Q: How does an antibody grip a surface where greasy, mostly loop-borne side chains lie beside acidic ones? That is the problem at this site on Caur_2542, a UPF0173 metal-dependent hydrolase from Chloroflexus aurantiacus.

The target is: MATLGRNVTITLIGHGTFHLTTPEGRNILIDAWVDGNPVCPEPWKARVRENLAAIFVTHGHFDHIADLVDLARETGATVVCQYDMVPYLEGEGIPAAQLVGFNKGGTVTVADVRATMTTAHHSSTIYENGQIINLGTAAGYVLRFSNGFTVYHTGDTCVTMDMQIIGELYRPDLVILPIGDHFTMDPRQAAYALKLIGAKYAIPEHYGTFPILTGTPEALIEHCREFGVTTEVIALKPGESVS

The starting antibody Fv is: VH: EVQLVQSGAEVKKPGESLRISCKGSGYSFTSYYMHWVRQAPGQGLEWMGGINPSGGSTGYNQKFQGRVTISADKSISTAYLQWSSLKASDTAMYYCARLGYDFRGPFYFDYWGQGTLVTVSS VL: AIQLTQSPSSLSASVGDRVTITCSATQSVRYMHWYLQKPGQSPQLLIYLGSNRASGVPDRFSGSGSGTDFTLKISRVEAEDVGVYYCMQALRYPYTFGQGTKVEIK

Here is the predicted structure of the unmutated complex.
Amino acid sequence: MATLGRNVTITLIGHGTFHLTTPEGRNILIDAWVDGNPVCPEPWKARVRENLAAIFVTHGHFDHIADLVDLARETGATVVCQYDMVPYLEGEGIPAAQLVGFNKGGTVTVADVRATMTTAHHSSTIYENGQIINLGTAAGYVLRFSNGFTVYHTGDTCVTMDMQIIGELYRPDLVILPIGDHFTMDPRQAAYALKLIGAKYAIPEHYGTFPILTGTPEALIEHCREFGVTTEVIALKPGESVS
Amino acid sequence: EVQLVQSGAEVKKPGESLRISCKGSGYSFTSYYMHWVRQAPGQGLEWMGGINPSGGSTGYNQKFQGRVTISADKSISTAYLQWSSLKASDTAMYYCARLGYDFRGPFYFDYWGQGTLVTVSS
Amino acid sequence: AIQLTQSPSSLSASVGDRVTITCSATQSVRYMHWYLQKPGQSPQLLIYLGSNRASGVPDRFSGSGSGTDFTLKISRVEAEDVGVYYCMQALRYPYTFGQGTKVEIK
Repeated sequence: MATLGRNVTITLIGHGTFHLTTPEGRNILIDAWVDGNPVCPEPWKARVRENLAAIFVTHGHFDHIADLVDLARETGATVVCQYDMVPYLEGEGIPAAQLVGFNKGGTVTVADVRATMTTAHHSSTIYENGQIINLGTAAGYVLRFSNGFTVYHTGDTCVTMDMQIIGELYRPDLVILPIGDHFTMDPRQAAYALKLIGAKYAIPEHYGTFPILTGTPEALIEHCREFGVTTEVIALKPGESVS
Repeated sequence: EVQLVQSGAEVKKPGESLRISCKGSGYSFTSYYMHWVRQAPGQGLEWMGGINPSGGSTGYNQKFQGRVTISADKSISTAYLQWSSLKASDTAMYYCARLGYDFRGPFYFDYWGQGTLVTVSS
Repeated sequence: AIQLTQSPSSLSASVGDRVTITCSATQSVRYMHWYLQKPGQSPQLLIYLGSNRASGVPDRFSGSGSGTDFTLKISRVEAEDVGVYYCMQALRYPYTFGQGTKVEIK
């Protein structure tokens, strides 16, 4: 098991959903596909609900928000999302007091985490009753913990030069980024993203869950060598943690 | 055009083993999950589990966990449902079904096999 | 597991009638799918994601609903619509079907 040594525990729940325990012992979730997630281990369905302080939402696609409303209502967790998602989520039954909406470039503090919303280049819609509902633009997050450890979760995206700016301004220690191809970056594009960001660690996500998502951590590592990227790739299995 | 063709009907005794098959054609077999659904005589549909044929990972309805094994041979575009020891209660029609999806996300069975009738009687 | 209850369990209709089938879930689901199993046939996809008609499905079929309550309607039933209709959710494992609604055509 790899060791970060920074009092942050990061667990892959499955696909693009992550559970983090902060240095102050607070539990947060990034995205919310749990109960119907074909790769989510059974014990973690209960564990994601335990003492959950916040849910950070990258965008409104089904594979990222399927369980969001239920989890928020069951746990009382603060839901942190792009501003234009708030009216939709309130209408779905999340109390206004639990919703924190903001936008790209802004920073909010929730639990012991300072979260800055970043760009991501992806659609953000849901389908409901014959209508495609626009939930704003997709987002990433720079999460700065109380001890200075910094995680950049790119969200679903292509590679973009914005990642170089984010790397320079925030110097993230660890990046979580998609490698699955088809709907997001493939492994070669993701290796280039790591070059632009310059983080010490990377956790690949959003691969293998659907068969069409053919990217692999091995291909990512190979392309990191191609570009001279020294970022250490930590390929978690669902339910596996690094801390 | 997408087709799912299943192996023929089976008559078995309790305690015997059995493997039935589902061959997919007209699409990239490894790009879609393949699932199994059973229908006991006179009853409704019941989801059993499925497989990602690219890497071989499986998921089961807990009711059938340990009772059946789902597998695939991607070199011949074929999925399998297997029992090591049949019971009379396994008498049913068994369908394979391809799990469809689109950019809106959720799953549905878009194509079904013709069914394989399994009869288990002493 | 999310249980789906259809109503009615069976019905008999004349050609040209309007048919309504409901599906109630024990927990909120976002999307409901509908299947038709004609006599002696395997199930076939009819409606997916609540309201989208599968390829080749006539526009007399429509789906609606949200949350826990979903409806399938046939605006003018035809003789070929005989069979058992099933609702299905695939939001959470285990995937579940309703118990079925048998439609007979007089």

A: It has to cover nonpolar surface without leaving charges cut off from both water and a partner. Every structure and binding effect we discuss is a computed prediction, with no measurement behind it. H: and L: mark the antibody's heavy and light chains, and unprefixed residues are the target's. Numbering is sequential along each chain, not by an antibody scheme. Each mutant is built on, and compared with, the best design so far, the incumbent.

Q: What happens with H:Q65K, H:G105Y and L:R30S?

A: Framework H:Gln65 has no lasting contact, H:Gly105 in CDR-H3 grazes Phe62, and L:Arg30 in CDR-L1 brushes Ile65, Ala66, Tyr88 and Ile126. The predicted loss is large, so the starting design stays. No reliable binding geometry emerges to explain it. Tyrosine may crowd the loop, or serine may be too short, but the swaps cannot be separated.

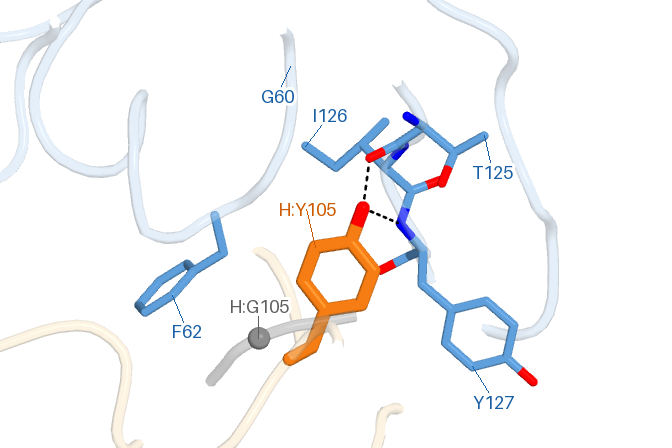
H:G105Y near Phe62 and Tyr127, with the old side chain gray, the new one orange and target residues blue. Only one of the repeated predictions is pictured each time, with dashes for its possible hydrogen bonds; the description keeps to bonds found in a majority of the models.

Q: And H:P106L, L:R30K and L:Y31W?

A: H:Pro106 in CDR-H3 rests on Phe62, and L:Arg30 has those glancing contacts. L:Tyr31 lies against Phe62 and Tyr127, hydrogen-bonding to the latter's backbone. This mutant is predicted to stabilize the complex and becomes the incumbent. L:Lys30 hydrogen-bonds to Tyr88 and forms salt bridges with Glu92 and Glu128, while H:Leu106 keeps Phe62 and L:Trp31 keeps only the Tyr127 packing. Charge pairing is a plausible contributor, though no swap is isolated.

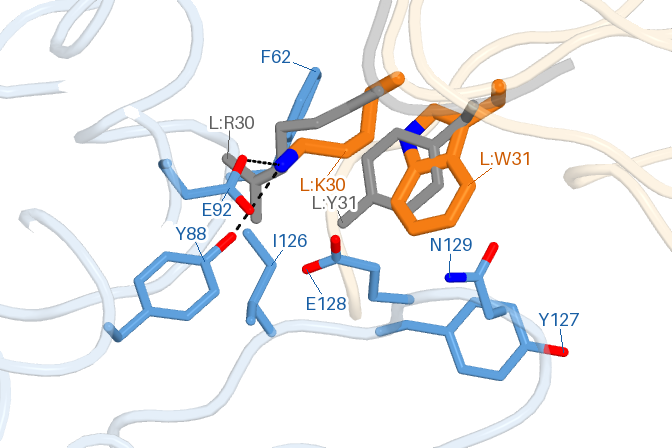
L:R30K and L:Y31W with Phe62, Tyr88, Glu92, Tyr127 and Glu128.

Q: What about H:F103W, H:L106P and L:L91F?

A: H:Phe103 in CDR-H3 touches Phe183, while H:Leu106 and L:Leu91, in CDR-L3, both meet Phe62. The modelled interaction is about unchanged, and the incumbent stays. H:Trp103 moves to Tyr127 and Ile132, H:Pro106 holds Phe62, and L:Phe91 makes a backbone-to-backbone hydrogen bond with Gly36. However, L:Lys30 loses Tyr88 and L:Trp31 loses Tyr127, so the changes may cancel.

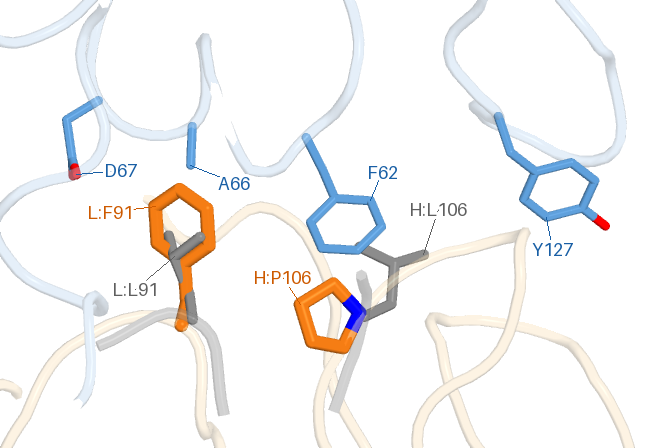
L:L91F and H:L106P with Phe62, Ala66, Asp67 and Tyr127.

Q: How does H:L106A with L:L91W fare?

A: Both swaps replace leucines that lean on Phe62. The result is a predicted loss, and neither is kept. H:Ala106 has no steady partner, L:Trp91 sits against Ala66, and L:Lys30 trades its Tyr88 hydrogen bond for one to the Tyr127 backbone. Uncovering the Phe62 ring is a likely cost.

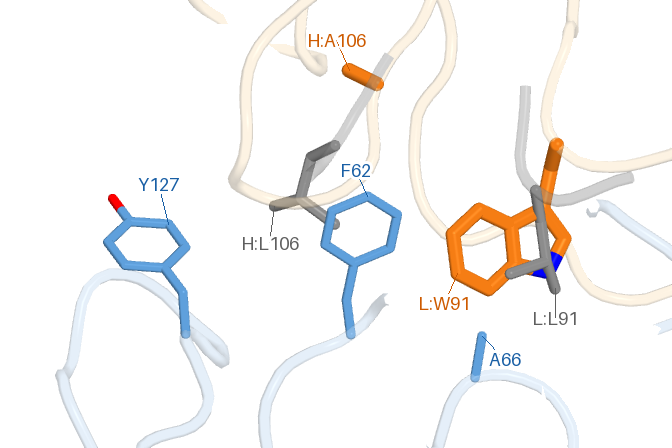
L:L91W and H:L106A with Phe62, Ala66 and Tyr127.

Q: And H:L106W with L:L91F?

A: The same leucines on Phe62 are replaced. The modelled interaction probably gets weaker, so the incumbent holds. H:Trp106 turns to Phe210 and L:Phe91 to Ala66, while H:Tyr101 loses Phe210. The tryptophan may be displacing a neighbour while leaving Phe62 less covered.

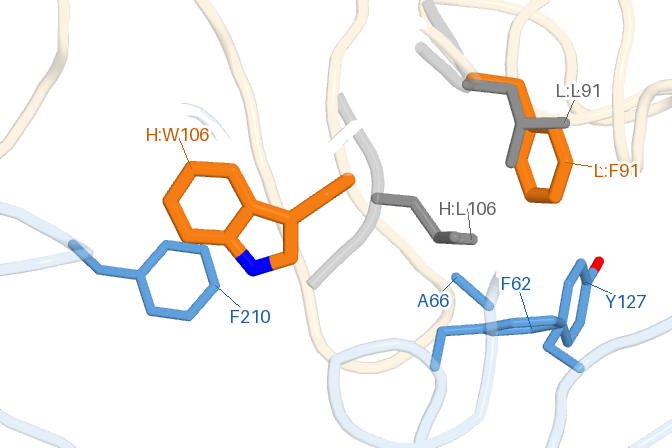
H:L106W and L:L91F with Phe62, Ala66, Tyr127 and Phe210.

Q: What do H:R104W and L:W31H do?

A: H:Arg104 in CDR-H3 and L:Trp31 both lie against Tyr127. The pair is predicted to destabilize the complex and is dropped. H:Trp104 hydrogen-bonds to Thr125 and spreads over it, Ile126, Tyr127 and Ile132. L:His31 touches Tyr127 and bonds to its backbone. Elsewhere, H:Tyr33 exchanges Pro38 for Thr209 and Phe210, and H:Phe103 leaves Phe183. These contacts do not readily explain the result.

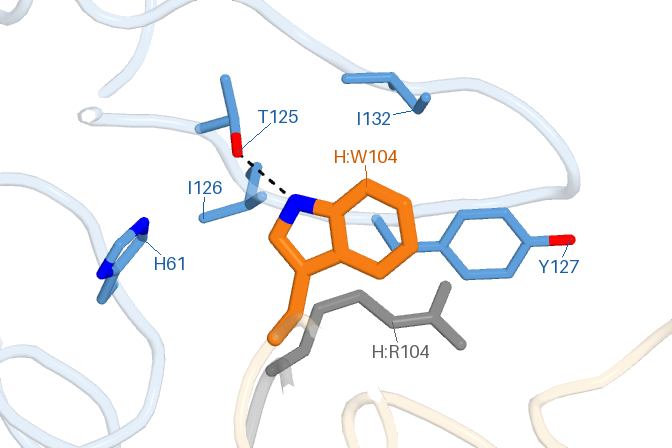
H:R104W with Thr125, Ile126, Tyr127 and Ile132.

Q: What about H:L106P with L:L91W?

A: Again, both leucines start on Phe62. Here there is a predicted gain, and the mutant becomes the incumbent. The antibody shifts on the target, with H:Pro106 on Phe62 and L:Trp91 across Gly36, Ala66 and Asp67. L:Lys30 picks up Ala66 and H:Asn52 regains Pro211, though some packing goes, including H:Phe107 on Trp33.

Earlier mutants differ from this one only by having H:Ala106 or L:Phe91, so both choices matter. Proline probably keeps Phe62 covered where alanine cannot, freeing the broad indole to span a patch that phenylalanine covers less well.

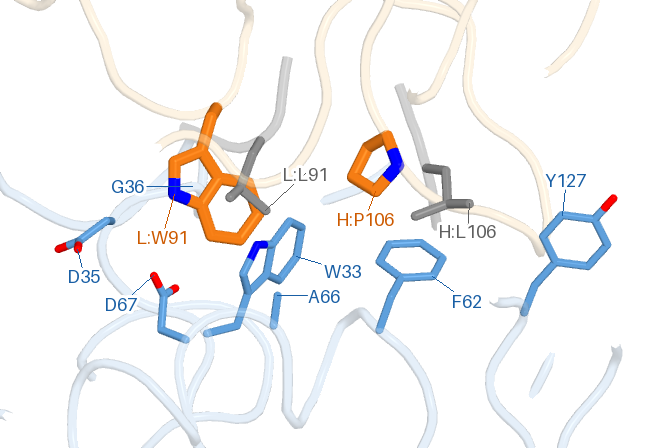
L:L91W and H:L106P with Gly36, Phe62, Ala66 and Asp67.

Q: How about H:T30I, H:N52T, H:Y101M and L:W91H?

A: H:Thr30 in CDR-H1 skims Pro211 and Ile212, H:Asn52 in CDR-H2 meets Pro211, H:Tyr101 in CDR-H3 meets Phe210, and L:Trp91 covers Gly36, Ala66 and Asp67. The modelled interaction gets much weaker, and nothing carries forward. The mutant cannot be placed with confidence. Shrinking the aromatic side chains may remove important packing, but no single swap can be blamed.

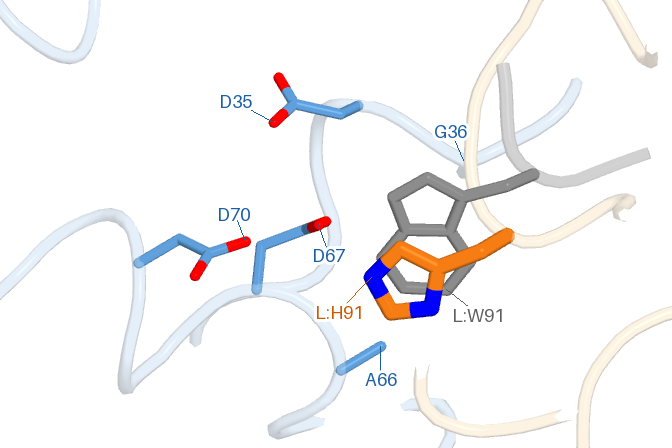
L:W91H with Asp35, Gly36, Ala66, Asp67 and Asp70.

Q: What comes of H:S31D, H:G59Y, L:S28K and L:S55T?

A: H:Ser31 in CDR-H1 touches Ile212. The others, in CDR-H2, CDR-L1 and CDR-L2 respectively, have no regular partner. Together the swaps are predicted to stabilize the complex, giving a new incumbent. L:Lys28 forms a salt bridge with Asp70, H:Asp31 keeps Ile212, H:Tyr59 grazes Val39, and L:Thr55 stays free. Asp35 loses its salt bridge to L:Arg92 but gains packing from L:Trp91. The lysine reaching an acidic helix is an appealing explanation, though it is not tested alone.

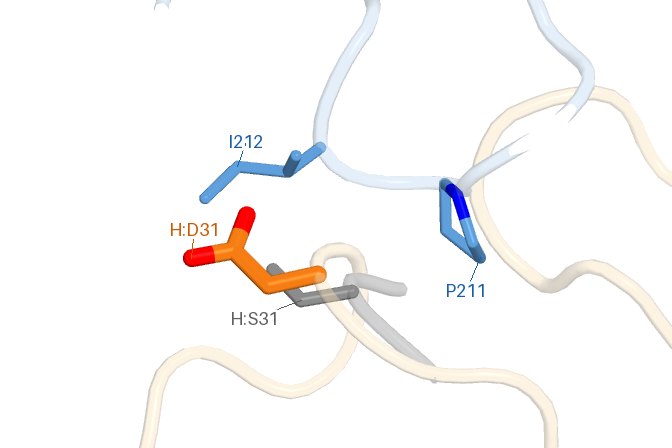
H:S31D with Pro211 and Ile212.

Q: And H:S57E, H:Y59K and L:L49Y?

A: H:Tyr59 only brushes Val39, while H:Ser57 in CDR-H2 and L:Leu49 in CDR-L2 have no persistent contact. A predicted loss leaves the incumbent in place. The binding geometry shifts: L:Tyr49 meets Tyr127, H:Phe103 loses its own contact there, and H:Asp31 leaves Ile212. H:Glu57 finds no partner, and H:Lys59 comes near Lys45. Competition for Tyr127, or repulsion between the lysines in this arrangement, could be responsible.

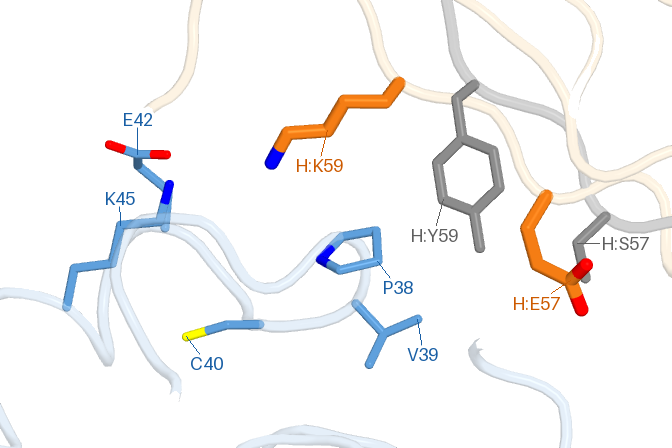
H:Y59K and H:S57E with Pro38, Val39, Glu42 and Lys45.

Q: What if H:S57E and H:Y59K come with H:Q62E and H:Q65K?

A: Of the old residues, only H:Tyr59 reaches the target, lightly at Val39; the glutamines are in the framework. The modelled interaction gets stronger, and this mutant takes over as incumbent. None of the new side chains makes a lasting contact, and H:Asn52 loses its hydrogen bond to the Gly208 backbone, so contacts do not account for the gain. The contrast with the previous mutant could reflect omitting L:L49Y, adding the framework swaps, or both.

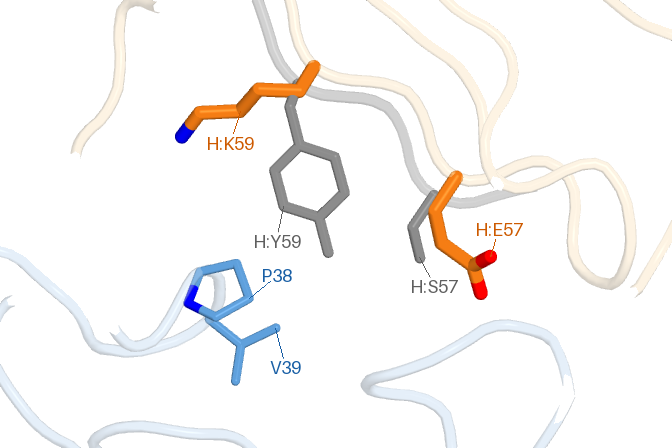
H:Y59K and H:S57E with Pro38 and Val39.

Q: What happens with H:Y101V and H:P106F?

A: H:Tyr101 rests on Phe210, and H:Pro106 now lies against both Trp33 and Phe62. The pair is predicted to destabilize the complex greatly and is discarded. There is no dependable structure to inspect. Valine may fall short of Phe210, and phenylalanine may crowd or loosen a loop that proline constrains.

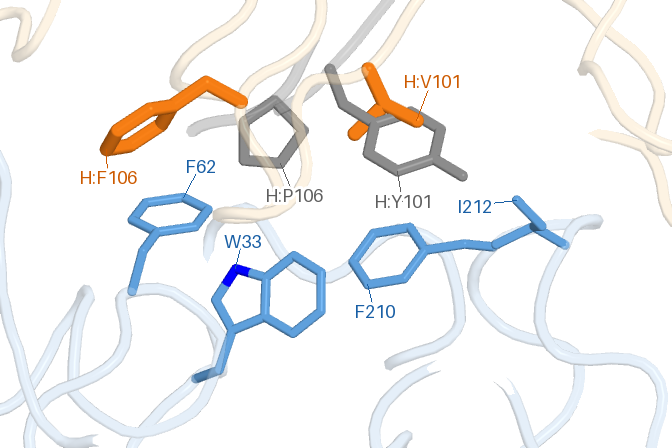
H:P106F and H:Y101V with Trp33, Phe62, Phe210 and Ile212.

Q: How do H:S54Y, H:G55S and H:K65Q fare?

A: In CDR-H2, H:Ser54 skims Pro211 and Thr214, while neither H:Gly55 nor framework H:Lys65 has a steady contact. The swaps bring a predicted gain and pass into the incumbent. H:Tyr54 settles against Thr214, and the other new residues remain unengaged. The ring plausibly fills space that serine hardly reaches, although the accompanying swaps could contribute.

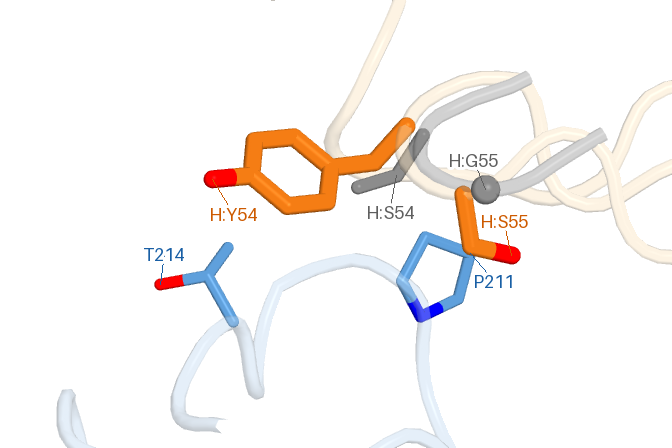
H:S54Y and H:G55S with Pro211 and Thr214.

Q: And H:S28T, H:E57D and H:E62Q?

A: These positions, in CDR-H1, CDR-H2 and the framework, have no sustained contact with the target. Predicted binding stays about level, so the incumbent remains. The new residues find no partners either, which fits modest changes outside the interface.

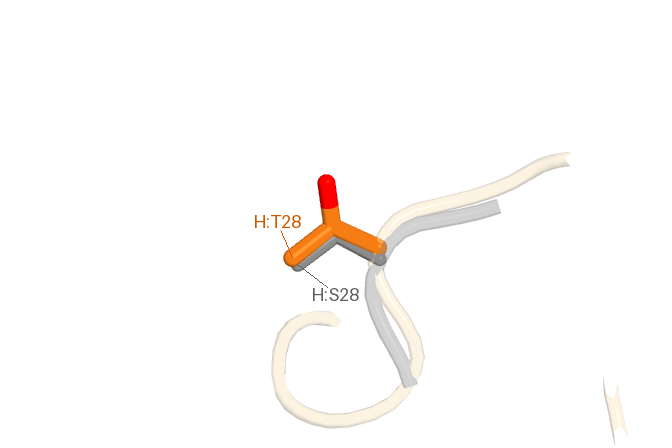
H:S28T, with no target residue near enough to be drawn.

Q: What about H:D31I with H:G105I?

A: H:Asp31 sits on Ile212, and H:Gly105 just reaches Phe62. The modelled interaction gets weaker, and the swaps are left behind. H:Ile31 still meets Ile212, while H:Ile105 has no stable partner. H:Tyr101 gains contacts with Pro211 and Ile212, but H:Phe103 loses Tyr127 and L:Trp91 loses Asp35. A branched residue in place of glycine may distort CDR-H3. That would fit the mutant carrying H:G105Y, though neither isolates the position.

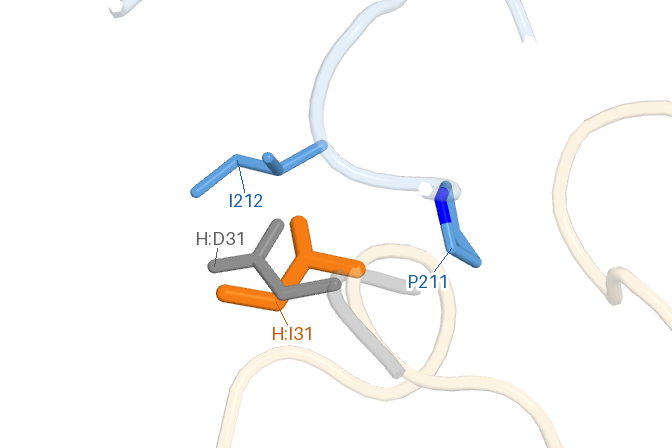
H:D31I with Pro211 and Ile212.

Q: Which design comes out best overall?

A: It is the incumbent formed by H:S54Y, H:G55S and H:K65Q, with a large predicted gain over the start and a confidently modelled interface. Its net heavy-chain swaps are H:S31D, H:S54Y, H:G55S, H:S57E, H:G59K and H:Q62E. The light chain carries L:S28K, L:R30K, L:Y31W, L:S55T and L:L91W.

Its sequence is: VH: EVQLVQSGAEVKKPGESLRISCKGSGYSFTDYYMHWVRQAPGQGLEWMGGINPYSGETKYNEKFQGRVTISADKSISTAYLQWSSLKASDTAMYYCARLGYDFRGPFYFDYWGQGTLVTVSS VL: AIQLTQSPSSLSASVGDRVTITCSATQKVKWMHWYLQKPGQSPQLLIYLGSNRATGVPDRFSGSGSGTDFTLKISRVEAEDVGVYYCMQAWRYPYTFGQGTKVEIK

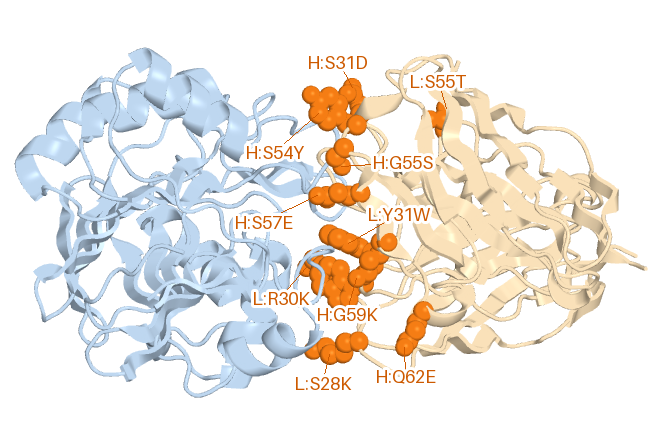
The whole final complex, with the target pale blue, the binder pale orange and side chains that differ from the start as orange spheres.

Q: So what does this target want from a binder?

A: The predictions favor rings along the loop from Thr209 to Thr214: H:Tyr33 on Pro211 and bonded to the Thr209 backbone, H:Tyr101 and H:Phe107 on Phe210, and H:Tyr54 on Thr214. H:Phe103 and H:Arg104 cover Tyr127. The best-supported pairing is compact H:Pro106 on Phe62 with broad L:Trp91 over Asp35, Gly36, Ala66 and Asp67. Positive charge appears to suit the acidic residues, with L:Lys28 at Asp70 and L:Arg92 at Glu42, although that arginine also lies near Lys45. L:Lys30 ends up against Ala66, bonded to its backbone, without its earlier salt bridges.

With the caution that swaps come in groups, the predictions argue against bulk at H:Gly105, alanine or large aromatics at H:Pro106, and smaller nonaromatic replacements for H:Tyr101. They also give no reason to add more aromatic bulk around Tyr127, where new contacts do not reliably bring a predicted gain.